Side-chain preferences of a minibinder against MIX23

The helical site on protein MIX23 from Polyphaga poses a problem of mixed chemistry. Its nonpolar side chains lie among glutamates, lysines and arginines, and covering the former risks stripping water from the latter. A series of variants of a 76-residue minibinder shows how different side chains fare on this surface.

Target sequence: MENTLQCADFSLFEEMLKNMRRMDDLIINTLNTVIPTDSFHPDGKAACLDLKKQLDDSYTKREDALKHCITVTTNDVRKLKASRENDSNNLQLLKQLKAEQTKLKMLRVELGAEELIKERTTKVFNERCRKYLSGISLP

Starting binder sequence: MTLDEVLEEARRALPDQPAFVRKIERLINDFFEWARRDAEENAGLSPNGGAEAARDFAQLERYFSPFLLKIIARFQ

The predicted pose of the binder on its target:
Amino acid sequence: MENTLQCADFSLFEEMLKNMRRMDDLIINTLNTVIPTDSFHPDGKAACLDLKKQLDDSYTKREDALKHCITVTTNDVRKLKASRENDSNNLQLLKQLKAEQTKLKMLRVELGAEELIKERTTKVFNERCRKYLSGISLP
Amino acid sequence: MTLDEVLEEARRALPDQPAFVRKIERLINDFFEWARRDAEENAGLSPNGGAEAARDFAQLERYFSPFLLKIIARFQ
Repeated sequence: MENTLQCADFSLFEEMLKNMRRMDDLIINTLNTVIPTDSFHPDGKAACLDLKKQLDDSYTKREDALKHCITVTTNDVRKLKASRENDSNNLQLLKQLKAEQTKLKMLRVELGAEELIKERTTKVFNERCRKYLSGISLP
Repeated sequence: MTLDEVLEEARRALPDQPAFVRKIERLINDFFEWARRDAEENAGLSPNGGAEAARDFAQLERYFSPFLLKIIARFQ
């Protein structure tokens, strides 16, 4: 079991996700502080590579957690739909199905948002670190 | 604010970033396609299912719009 929160407690999962996204903001703020303040910074390349690794690791953790939770929730929806075929008047099953369907819709929105966040973060990183990473620069 | 209005804001706020705006547009279009398919599916399950699904998506839109506006603002 990883330190990532499980899908069963979705409110805690969302809190973890928000905290990890806040970490990306702190990394970008660190980049803005370290790079502009030095007239000479012999460690600029090493700092940029370390920050890039942190951003990539954070994004991968969030993406993996979201994809896992989508898989689990999709299976739960399928099981609830099957259970309702034999018990269509059970209001508890209907309530559970609607809750899981809403959870799945929110998870898919959050995964799409991760792509937008990654693109923003990558753009800012490249603009600040381009001078230190000339052999690996992106557009 | 509706998702259509959020897309217009993205175009206004990010005129020099058309590729990113197209990604926002695609995400919004996917949201409306999900809503349409979900309402059709639920209408087949119960008499009020389509209307209930549409109300659920209206609530999700109210959640989704402020989140996208935050992302747009961070790109300005």

All structures and binding outcomes here are computed rather than measured. Each round makes substitutions in the baseline, the best binder so far. The first baseline is the starting design, which has no reliable placement on the target.

Round 1 makes L60M in helix 3, which, per the model, probably does not alter affinity. The flexible methionine lies against target K105 and M106, but these contacts bring no evident advantage, and L60 stays.

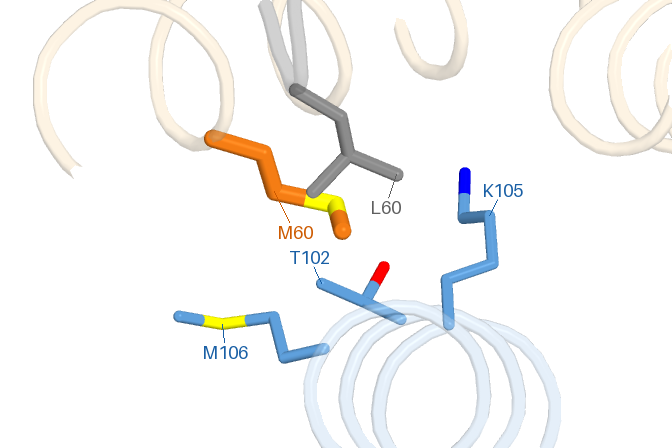
L60M with target T102, K105 and M106; close-ups show the old side chain in gray, the new in orange and target residues in blue. These views use one predicted model apiece and draw its polar contacts as dashes; a bond that most other predictions lack is treated as absent in the text.

After F20Y in helix 2, the binder of round 2 is predicted to hold on about as tightly as the baseline. The ring gains a hydroxyl, the pose remains uncertain, and F20 is retained.

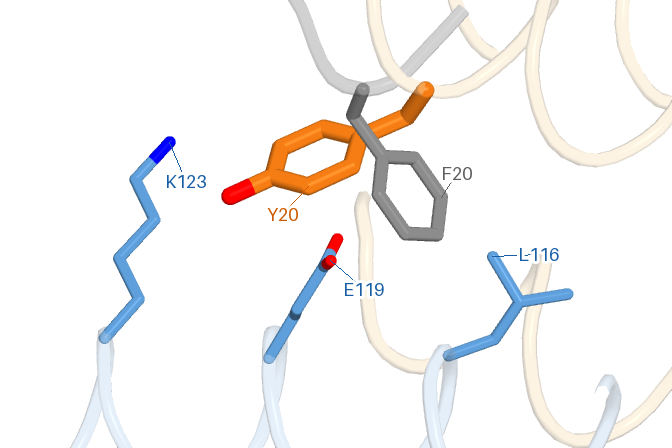
F20Y with target L116, E119 and K123.

In round 3, the binder with F64A in helix 3 matches the baseline in computed binding. Removing the ring leaves the placement unresolved, and the substitution is set aside.

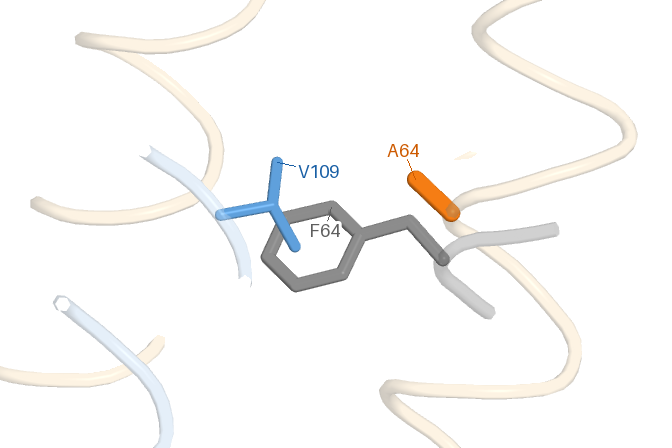
F64A with target V109.

Round 4 introduces E52Y in helix 3, which the model suggests lowers affinity. An aromatic ring replaces a negative charge, but neither version has dependable contacts to explain the decline. E52 stays.

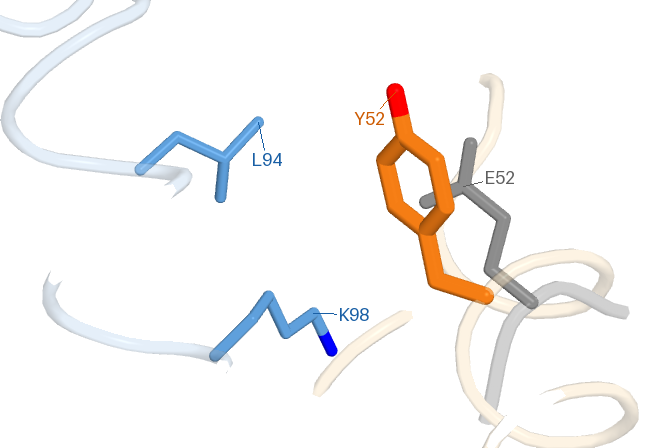
E52Y with target L94 and K98.

With F75E in round 5, the binder's expected hold is about as tight as before. An acid near the end of helix 3 does not settle the pose and is not carried forward.

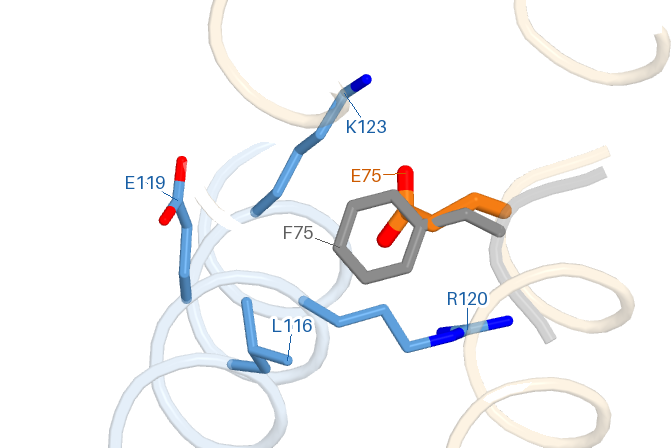
F75E with target L116, E119, R120 and K123.

Round 6 combines K23Y+F64M, in helices 2 and 3, and the binder is predicted to underperform the baseline. No trustworthy pose emerges, and the loss cannot be assigned to either substitution. Both are dropped.

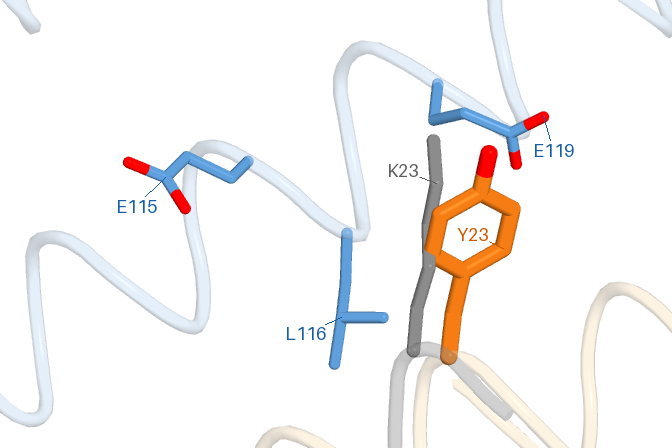
K23Y with target E115, L116 and E119.

In round 7, Y63H in helix 3 probably leaves modelled affinity unchanged. Histidine forms a hydrogen bond to target E110, whereas the tyrosine's contacts were undefined. The bond brings no net gain, so Y63 remains.

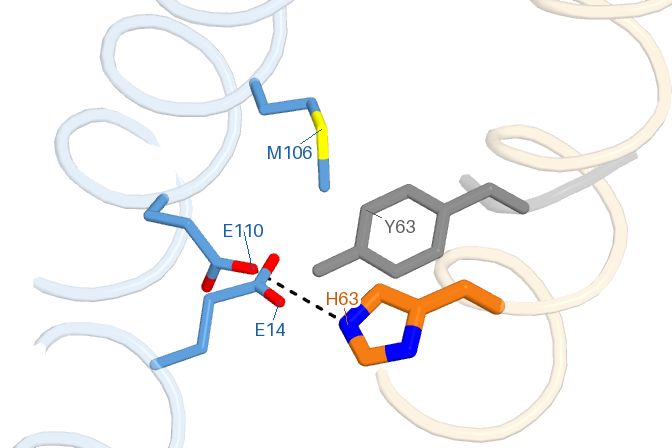
Y63H with target E14, M106 and E110.

After D56Y in helix 3, the binder of round 8 is expected to hold on more loosely. A small acid becomes a bulky aromatic, but with both poses uncertain the cause is unclear. The starting design is still the baseline.

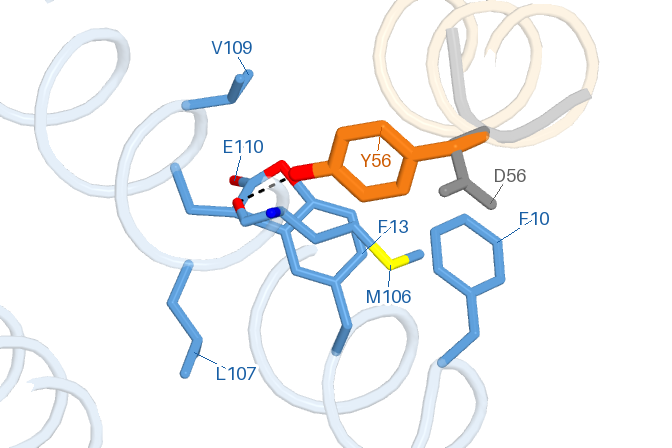
D56Y, with the old binder laid onto the new pose, beside target F10, F13, M106, L107, V109 and E110.

Round 9 makes F67K in helix 3, and the binder is predicted to outbind the baseline by a large margin. The complex now has a well-defined arrangement, in which K67 forms salt bridges with target E14 and E110 and also packs against the latter. Lysine plausibly fixes the helix in place by compensating two acids that a phenyl ring cannot, a benefit that appears to outweigh the nearby positive charge of target R21. F67K enters the baseline.

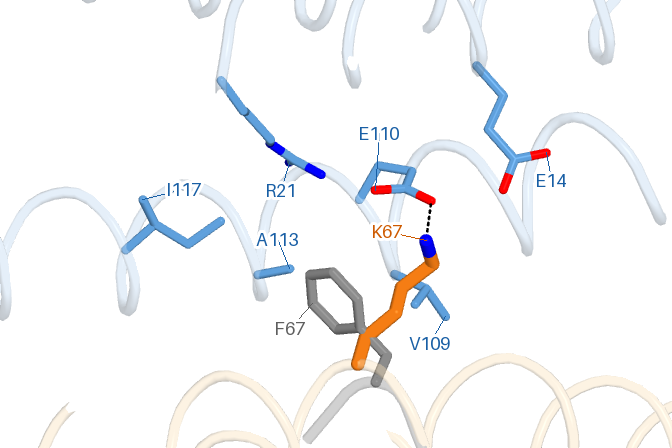
F67K with target E14, R21, V109, E110, A113 and I117.

Round 10 pairs F64W+I71Y in helix 3, with probably no effect on affinity according to the model. The larger residues keep their predecessors' partners: target V109 for position 64, and target A113, L116 and I117 for position 71. Binder K23 gains contacts with target E115 and E119. The added bulk seems tolerated, although opposing effects could cancel, and neither substitution is kept.

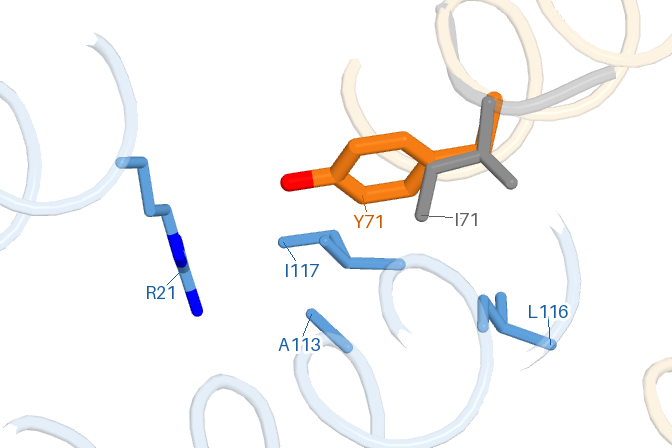
I71Y with target R21, A113, L116 and I117.

After I24R in helix 2, the predicted hold in round 11 is far looser than the baseline's. Isoleucine rests against target L116, whereas the arginine variant can no longer be placed reliably. A charge at this nonpolar contact is likely costly to bury and may also disturb the binder's own packing. I24 stays.

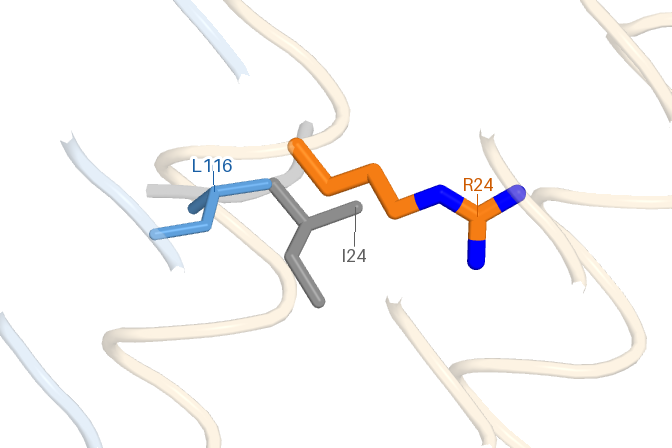
I24R with target L116.

In round 12, the binder with F64L falls short of the baseline in computed binding. Leucine still meets target V109, but binder K67 loses its salt bridge to target E14, and binder K23 shifts its packing from target L116 to E119. The cost may therefore arise away from the substituted position. Leucine is rejected.

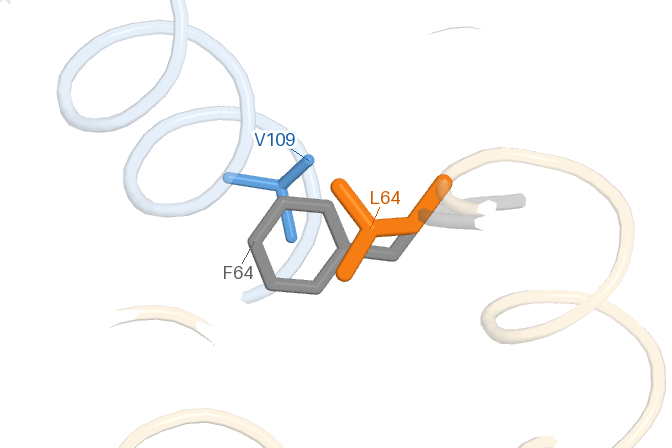
F64L with target V109.

Round 13 repeats F64A, now alongside K67, and the model indicates that it probably raises affinity. Alanine keeps the contact with target V109, which binder L60 now also reaches. Binder K67 is no longer close to target R21, though binder F20 loses its contact with target E119.

Size alone cannot explain this position, since leucine fares worse than phenylalanine and tryptophan is tolerated in a pair. Alanine may instead permit a better seating of the helix. Its neutral result in round 3 suggests that the benefit requires an interface that is already established. F64A joins the baseline.

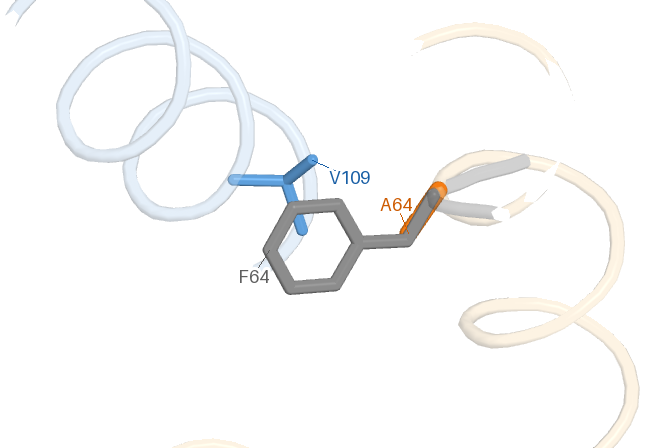
F64A with target V109.

After F75A in round 14, the binder is expected to hold on more tightly than the baseline. Phenylalanine lies against target I117 and R120, while alanine only grazes R120. Binder F20 regains target E119, and binder L27 loses target L116. These contacts do not readily explain the gain, although a bulky group at the helix end may hinder the fit elsewhere. F75A is carried forward.

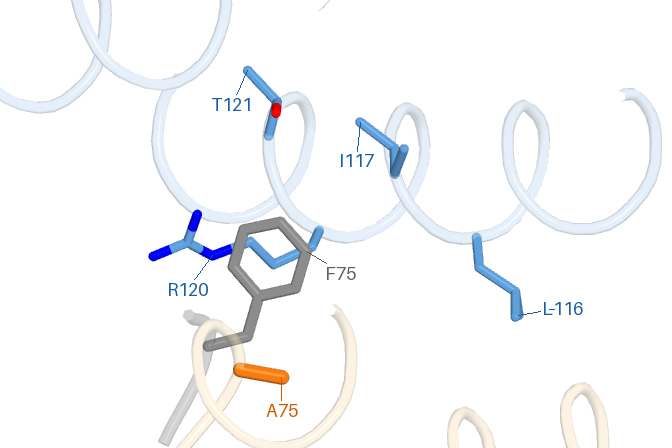
F75A with target L116, I117, R120 and T121.

Round 15 makes Y63N, and the binder is predicted to underperform the baseline severely. Tyrosine packs against target F10, E14, M106, V109 and E110 and hydrogen-bonds to both glutamates. Asparagine keeps only the bond to E14, and a new contact between binder L60 and target M106 does not compensate. The short amide apparently cannot replace the ring's reach and surface. Histidine was neutral here, but against a baseline with no settled pose to lose. Y63 is retained.

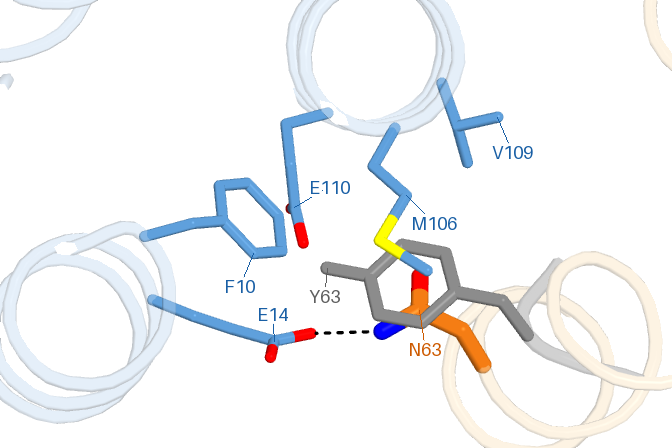
Y63N with target F10, E14, M106, V109 and E110.

Round 16 combines F31W+G49S, in helices 2 and 3, which per the model probably boosts affinity. F31 touches only target V109, whereas W31 spans target R108, V109 and G112 and hydrogen-bonds to the R108 backbone. Position 49 has no persistent target contact as either glycine or serine. Elsewhere, binder K23 and L27 gain packing with target L116, and binder D38 with target Q101, while packing is lost between binder K23 and target E119 and between binder L60 and target K105.

The indole, with its broader face and NH donor, offers a plausible explanation. Serine could also stabilize its helix relative to glycine, however, and no variant separates the two effects. Both substitutions are kept.

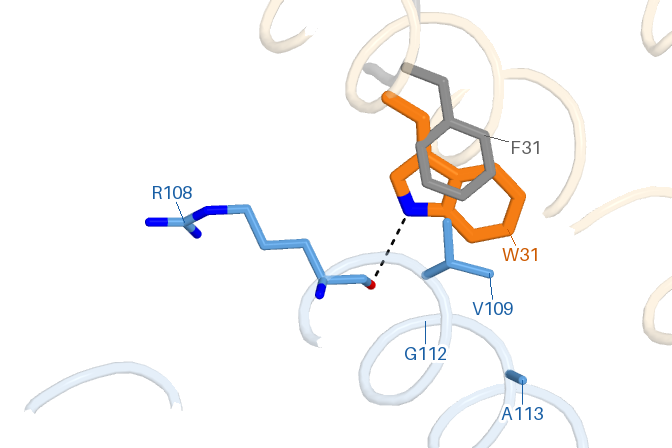
F31W with target R108, V109, G112 and A113.

The best design overall carries F31W+G49S+F64A+K67 in place of the original residues, together with F75A, the lysine coming from F67K. It has a confidently modelled interface and is predicted to bind far better than the start.

Final binder sequence: MTLDEVLEEARRALPDQPAFVRKIERLINDWFEWARRDAEENAGLSPNSGAEAARDFAQLERYASPKLLKIIARAQ

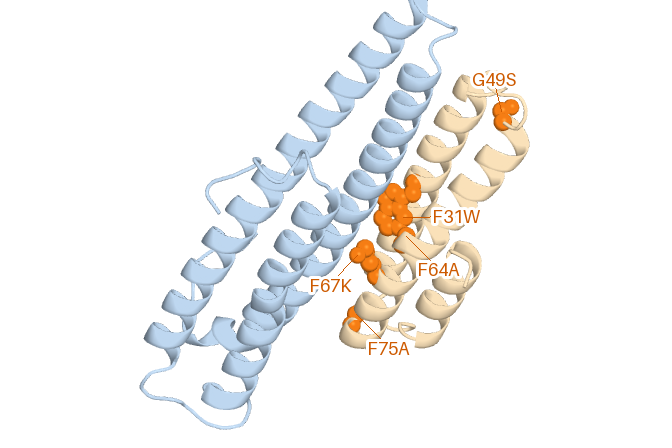
The final complex, with the target in pale blue, the binder in pale orange and side chains that differ from the start as orange spheres.

The predictions favor a binder that meets target E14 and E110 from helix 3 with two complementary residues: a lysine at position 67 for charge pairing, and a tyrosine at 63 for hydrogen bonding and broad packing. Nonpolar binder residues F20, I24, L27 and I71 cover the patch around target L116. Tryptophan at binder position 31, tested only together with S49, reaches the target backbone, and alanine is preferred to phenylalanine at 64 and 75 once the pose is established.

Around this center, modelled salt bridges join binder K23, D38, E41, E52 and R74 to target E119, K105, K81, K98 and D25, respectively, though their individual contributions are largely untested. The predictions disfavor arginine at binder position 24, a short amide at 63, leucine at 64 and phenylalanine at 67, as well as tyrosine at 52 or 56 in the starting background.